# Exploring a nanobody interface with cytochrome c oxidase assembly factor 6

The target is an arthropod cytochrome c oxidase assembly factor 6 homolog.

Target sequence: MSFPNKKARQACWRARDNYWLCLDQNQDEVSPCEAMRDIFEKMCPSTWVKHFDRKRDYEKFKNKILNEGIDPLDTRENK

Starting nanobody, numbered sequentially along the chain: EVQLVESGGGLVQAGGSLRLSCAASGFTYPVGVTDWYRQAPGKQRVVVASIFSDGFILYSNSVKGRFTISRDNAKNTVYLQMNSLKPEDTAVYYCAAIEEIGPKVYALYWGQGTQVTVSS

Here is the predicted structure of the unmutated complex.
Amino acid sequence: MSFPNKKARQACWRARDNYWLCLDQNQDEVSPCEAMRDIFEKMCPSTWVKHFDRKRDYEKFKNKILNEGIDPLDTRENK
Amino acid sequence: EVQLVESGGGLVQAGGSLRLSCAASGFTYPVGVTDWYRQAPGKQRVVVASIFSDGFILYSNSVKGRFTISRDNAKNTVYLQMNSLKPEDTAVYYCAAIEEIGPKVYALYWGQGTQVTVSS
Repeated sequence: MSFPNKKARQACWRARDNYWLCLDQNQDEVSPCEAMRDIFEKMCPSTWVKHFDRKRDYEKFKNKILNEGIDPLDTRENK
Repeated sequence: EVQLVESGGGLVQAGGSLRLSCAASGFTYPVGVTDWYRQAPGKQRVVVASIFSDGFILYSNSVKGRFTISRDNAKNTVYLQMNSLKPEDTAVYYCAAIEEIGPKVYALYWGQGTQVTVSS
């Protein structure tokens, strides 16, 4: 689903970035970031929220492999 | 055996176009996302475009409007159409794919890379 305009897209992406920054500062714990999560879900269409959650999960996994040298075939939960 | 094979790189003049291909084979489980990364000399490998299994697409700001990612499921191939190329696009381009083996259980695969050189 696309955004109705550039302002709406930018608001969604800012809310995403604020939420992700909070997660980065809180070891991916959601509870201290609930206010930022609520804004993220409000500003972004639900399909974009789903896609951004997947993207963060994949990026955390990829960064762990690249930085820690974990065998790609011996994967673990991304935390 | 999972294989990702990039092709389509080469030398091109600024303003020109190239189309990269990433041919995939050997996956047992669904591929959740396929990415194009690039790595310029002396720099970190960075993502430039992503295509998810449901067709959702993301671009980095540096390539938005110039590059187009697409997928042909019949050929198990992901493409990167690169238009309006600039010297700063010069890099080795890699495809990468995440196989989703289970809930939060992943495998990451990389292609060998294909060189793109944009001359001024």

All structures and binding outcomes described here are computed predictions, not measurements.

## Step 1

What happens when the nanobody takes F56->N in CDR2 and V105->L in CDR3?

Result: Computed binding goes down, and the starting design remains the current lead. Binder F56 rests against target W48 and H51, while binder V105 has no lasting contact. The variant cannot be placed reliably on the target. Losing the aromatic ring to a small polar amide is a plausible cause, although the two substitutions are not tested separately.

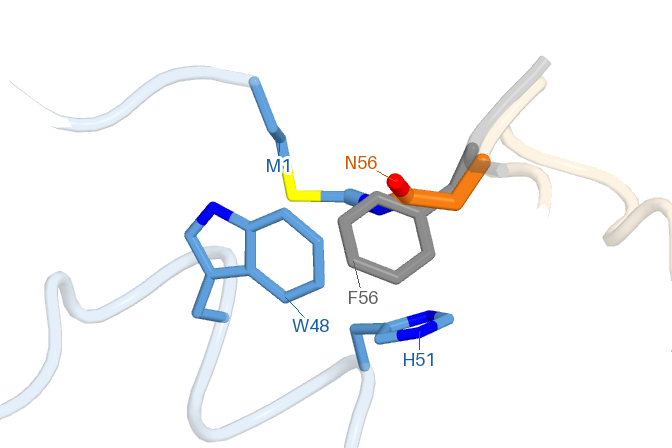
F56->N near target W48 and H51, with the old side chain in gray, the new one in orange and target residues in blue. Throughout, dashed lines are the polar contacts of just the one model drawn; the description keeps to bonds found in a majority of the models.

## Step 2

How does the design fare with G32->D in CDR1 and D54->S in CDR2?

Result: Predicted binding is much weaker, so neither substitution is kept. Binder D54 forms a salt bridge with target R54 and a hydrogen bond with H51, and binder G32 grazes target Y58. No dependable binding geometry emerges for the variant. Serine cannot supply the charge, and aspartate may crowd a site that suits glycine.

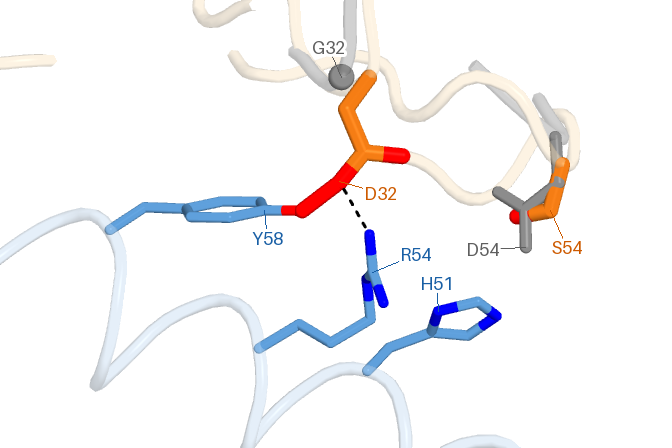
D54->S and G32->D beside target H51, R54 and Y58.

## Step 3

What follows from D35->S in CDR1 together with L58->W in CDR2?

Result: The pair underperforms badly in silico and is dropped. Binder D35 pairs with target K62, and binder L58 lies against target W48 and K55. The variant's placement is uncertain, so the missing charge and the bulk of tryptophan are both only possible causes.

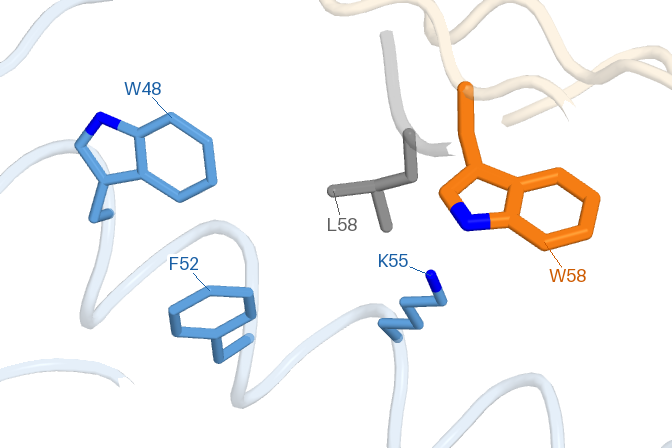
L58->W beside target W48, F52 and K55.

## Step 4

Do G32->E in CDR1 and Y109->D in CDR3 help or hurt?

Result: They are expected to hurt, and the current lead stands. Binder Y109 has no consistent target partner, and the variant has no trustworthy pose to inspect. Glutamate may fit poorly near target Y58, or losing the tyrosine may unsettle CDR3.

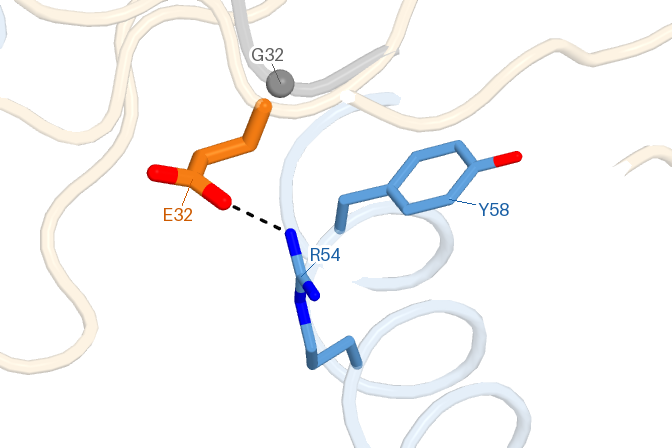
G32->E near target R54 and Y58.

## Step 5

What is the effect of V33->E in CDR1 with K104->G in CDR3?

Result: The modelled interaction gets weaker, and both are set aside. Binder V33 sits against target Y58, and binder K104 forms a salt bridge with target D57. The new contacts cannot be read with confidence, but putting a charge where valine meets an aromatic ring is probably costly, and glycine may loosen the loop.

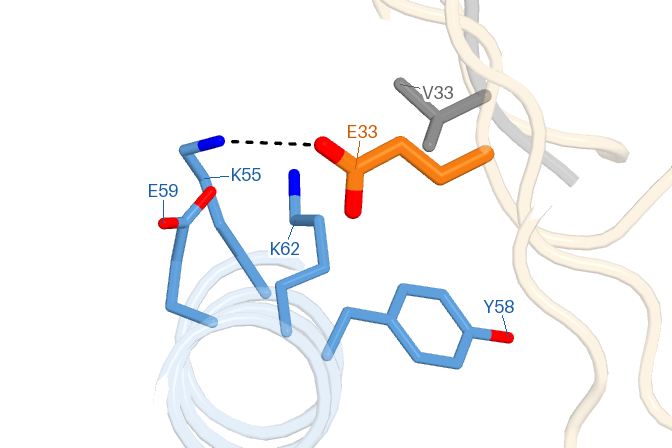
V33->E among target K55, Y58, E59 and K62.

## Step 6

What about D35->E in CDR1 and F52->M in CDR2?

Result: Computed binding is about the same, so the current lead stays. In a shifted pose, binder E35 keeps the salt bridge to target K62 and adds one to K55, but still lies near the like-charged E59. Binder M52 covers target R54, K55 and Y58 as phenylalanine does, suggesting that a flexible hydrophobic chain can stand in for the ring.

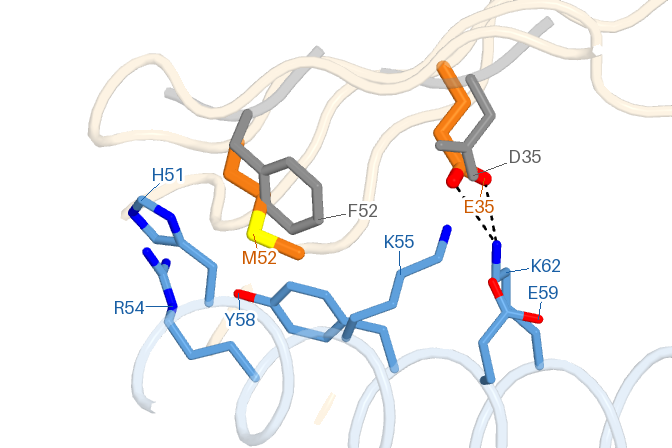
F52->M and D35->E with target R54, K55, Y58, E59 and K62.

## Step 7

How does the design respond to K104->N and V105->L, neighbors in CDR3?

Result: Predicted binding is essentially unchanged, and neither is adopted. The pose moves, and binder N104 gives up lysine's packing and salt bridge with target D57. Binder position 105 still finds no steady partner. The bridge thus appears dispensable, which points toward V33->E as the likelier problem in step 5.

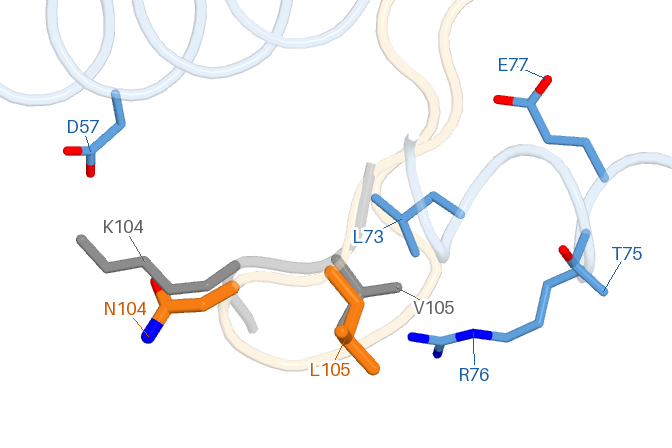
K104->N and V105->L with target D57, L73, T75, R76 and E77.

## Step 8

What comes of pairing F56->I in CDR2 with Y106->F in CDR3?

Result: The variant performs about level in silico and does not replace the current lead. Binder I56 still meets target W48 and H51. Binder F106 retains the ring's contacts with target D57, Y58 and F61, but has no hydroxyl to hydrogen bond with D57.

As the pose adjusts, binder E100 reaches target Y58, binder D54 loses its hydrogen bond to target H51, and binder L108 leaves target K62. The preserved packing may be what holds the prediction steady.

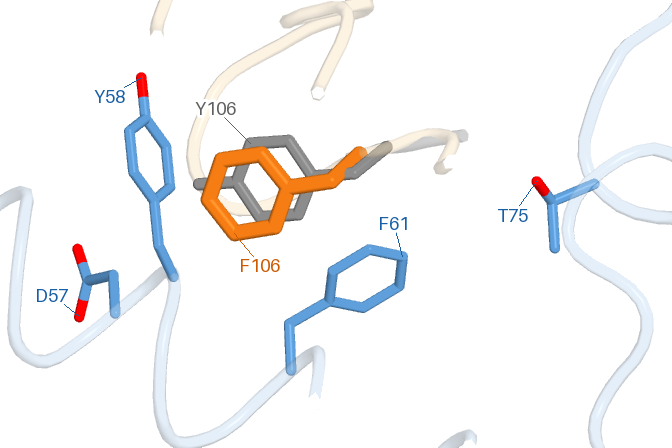
Y106->F beside target D57, Y58, F61 and T75.

## Step 9

Where do F52->Y and L58->I, both in CDR2, take the design?

Result: Computed binding goes up, and this variant becomes the current lead. Binder Y52 keeps the contacts with target R54, K55 and Y58 and extends to H51. Binder I58 stays on target K55 but no longer reaches W48.

Elsewhere, binder D54 loses its hydrogen bond to target H51, and binder L108 loses touch with target K62. Tyrosine's broader coverage of the helical surface may outweigh these losses, but neither substitution can be credited alone.

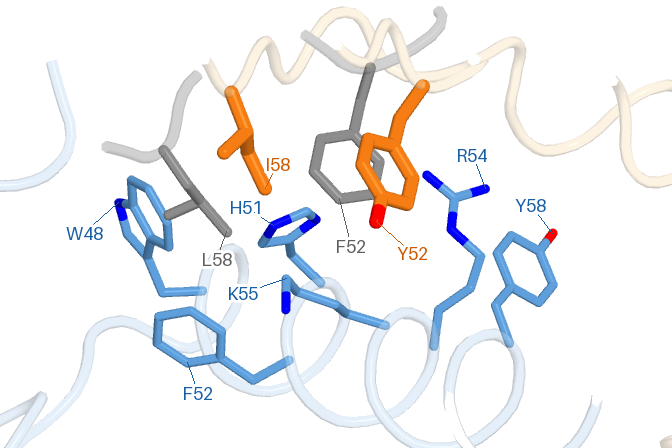
F52->Y and L58->I with target W48, H51, R54, K55 and Y58.

## Step 10

With binder Y52 and I58 in place, what do F56->Y in CDR2 and Y106->F in CDR3 do?

Result: Predicted binding is weaker, and the pair is discarded. Binder Y56 trades target W48 for K55 while staying on H51, and binder F106 loses the hydrogen bond to target D57. Binder E100 gains packing and a hydrogen bond with target Y58. Since Y106->F is tolerated in step 8, the departure from target W48 is a reasonable suspect.

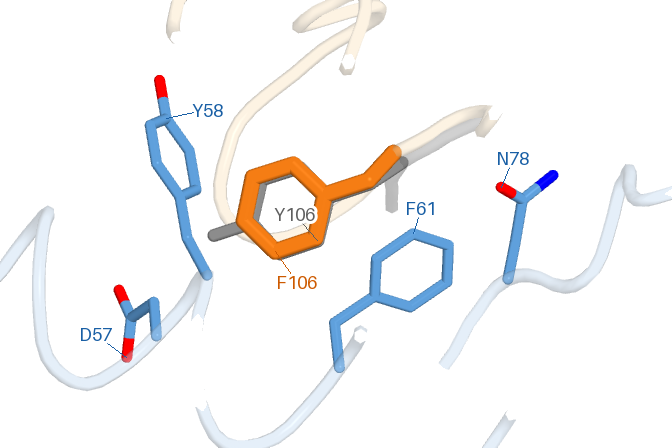
Y106->F with target D57, Y58, F61 and N78.

## Step 11

How do S53->R and F56->I, both in CDR2, compare with the current lead?

Result: They underperform in silico and are not retained. Binder S53 hydrogen bonds to target R54, whereas arginine finds no stable contact, perhaps because the positive charges repel. Binder Y52 also slips off target R54, though binder E100 gains a hydrogen bond to target Y58. Binder I56 preserves the packing against target W48 and H51, so suspicion falls more on the arginine.

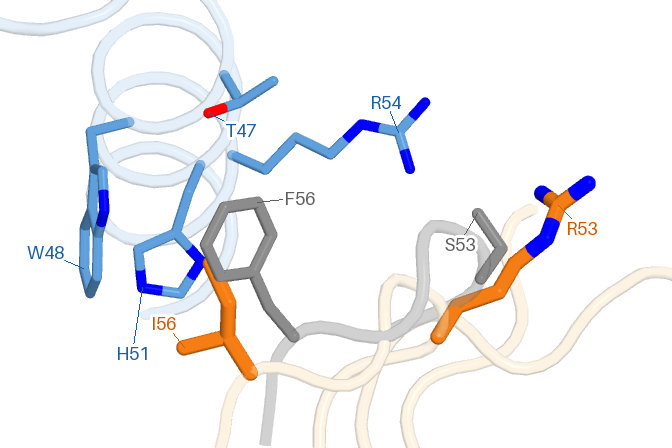
F56->I and S53->R near target T47, W48, H51 and R54.

## Step 12

What if G32->S in CDR1 accompanies Y106->F in CDR3?

Result: Computed binding goes down sharply, leaving the current lead in place. Binder G32 lightly brushes target R54 and Y58, and binder Y106 hydrogen bonds to target D57. The variant yields no convincing pose. Given step 8, even a small side chain at binder position 32 may be disruptive, through crowding or a changed backbone shape.

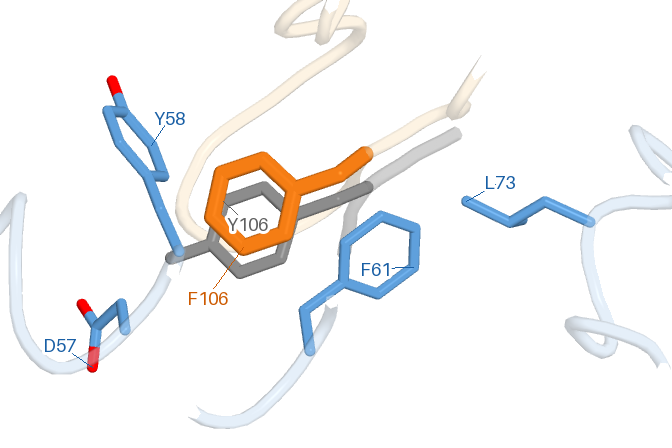
Y106->F near target D57, Y58, F61 and L73.

## Step 13

Which way do D35->Y in CDR1 and F56->M in CDR2 move the prediction?

Result: The modelled interaction gets weaker, so neither carries forward. Binder Y35 packs and hydrogen bonds with target K62 in place of aspartate's salt bridge. Binder M56 still touches target W48 and H51. Losing the charge pair, the aromatic ring or both could account for the decline.

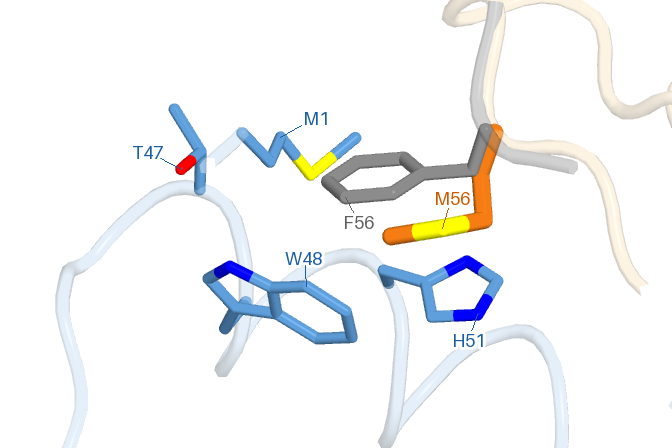
F56->M near target T47, W48 and H51.

## Step 14

What happens with I58->D in CDR2 and A107->S in CDR3?

Result: Predicted binding is much stronger, and both enter the current lead. Where isoleucine only rests against target K55, binder D58 forms a salt bridge with it. Binder S107, like alanine, just skims target F61 and R76.

Binder E100 gains a salt bridge to target R54 and a hydrogen bond to target Y58, and binder D54 recovers its hydrogen bond to target H51. Meanwhile, binder Y52 leaves target R54, and binder Y106 loses its hydrogen bond to target D57. Better charge matching along this basic patch is a likely explanation, although a role for the serine cannot be excluded.

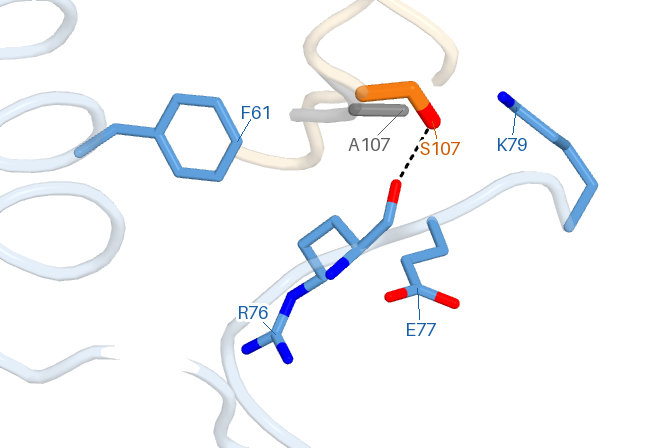
A107->S near target F61, R76, E77 and K79.

## Step 15

On this background, what do G32->L in CDR1 and Y52->E in CDR2 bring?

Result: The pair is expected to hurt greatly and is rejected. Binder L32 packs against target R54, which glycine only grazes. Binder E52 hydrogen bonds to target H51 and Y58 and forms a salt bridge with K55, all residues that tyrosine covers.

However, binder D58 loses its own bridge to target K55, and binder S53 and E100 lose their hydrogen bonds to target R54 and Y58, respectively. The new contacts seem to displace a more favorable network.

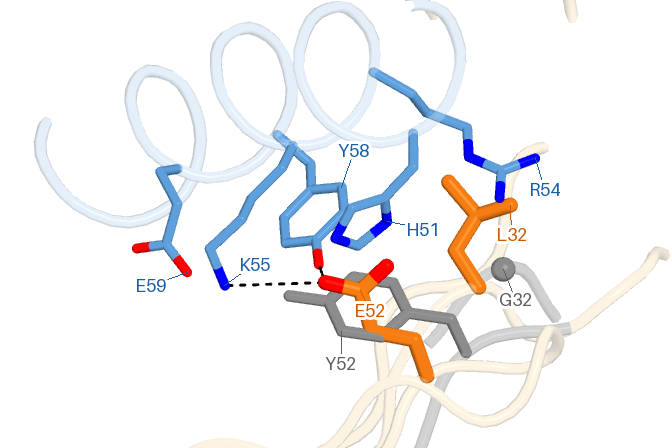
Y52->E and G32->L with target H51, R54, K55 and Y58.

## Step 16

How does the current lead take V33->I in CDR1 and Y106->T in CDR3?

Result: The modelled interaction gets far weaker, and neither is kept. Binder I33 still meets target Y58, but binder T106 scarcely reaches target F61, whereas tyrosine spans D57, Y58 and F61.

The nanobody repositions, bringing its V105 onto target Y58 and F61. Binder D54 loses its hydrogen bond to target H51, and binder K104 its salt bridge to target D57. Threonine is probably too small to replace the ring.

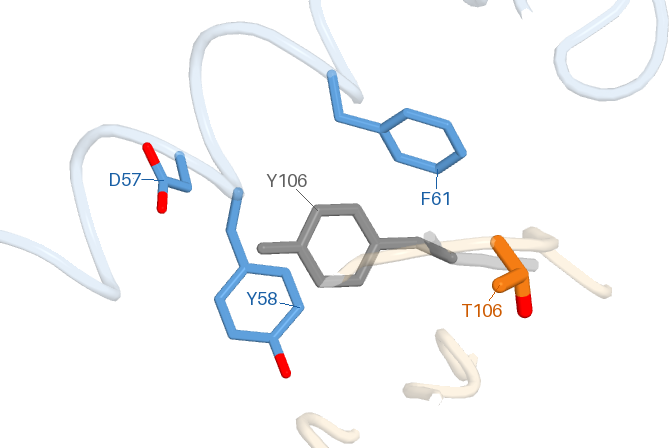
Y106->T beside target D57, Y58 and F61.

## Step 17

What is the outcome of F56->S in CDR2 with Y106->F in CDR3?

Result: Computed binding goes down steeply, and the current lead holds. Binder F106 packs against the same target residues as tyrosine, while binder S56 keeps target H51 but loses W48. As in step 10, leaving that tryptophan uncovered is the most visible explanation.

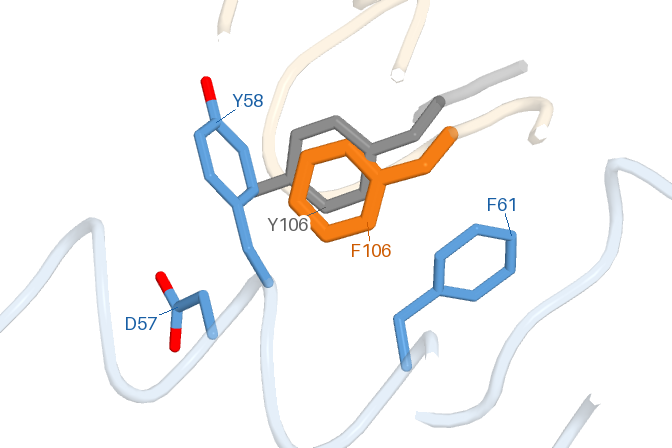
Y106->F beside target D57, Y58 and F61.

## What the predictions favor

The best design overall comes from step 14 and carries F52->Y, L58->D and A107->S relative to the start. It far outperforms the starting nanobody in silico, and its interface is predicted with moderate confidence.

Final nanobody sequence: EVQLVESGGGLVQAGGSLRLSCAASGFTYPVGVTDWYRQAPGKQRVVVASIYSDGFIDYSNSVKGRFTISRDNAKNTVYLQMNSLKPEDTAVYYCAAIEEIGPKVYSLYWGQGTQVTVSS

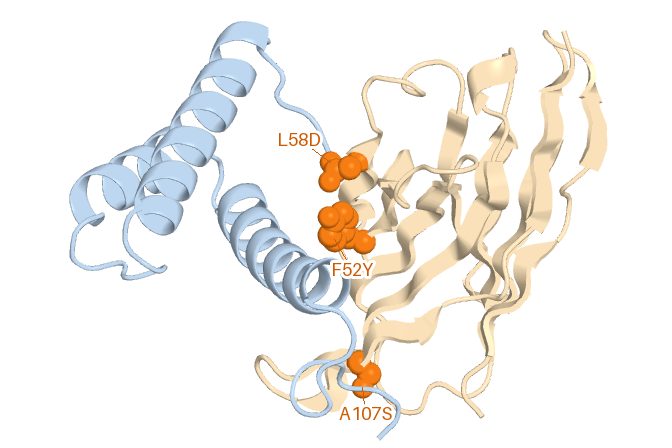
The final complex, with the target in pale blue, the binder in pale orange and side chains that differ from the start as orange spheres.

The predictions favor hydrophobic cover for the target's helical surface. Binder F56 covers target W48 and H51, binder V33 and Y52 meet target Y58, and an aromatic ring at binder position 106 spans target D57, Y58 and F61. Binder I98, L108 and W110, never varied here, extend the packing across target F61, I65 and L66.

They also favor acids facing the target's basic residues: binder D54 and E100 for target R54, binder D58 for target K55, and binder D35 for target K62. The small, polar binder S53 adds a hydrogen bond to target R54.

Because substitutions come in pairs, rules for single positions remain inferences. On the binder, the predictions argue against replacing G32, putting charges at 33, 52 or 53, removing the acids at 35 or 54, and using small polar side chains at 56 or 106.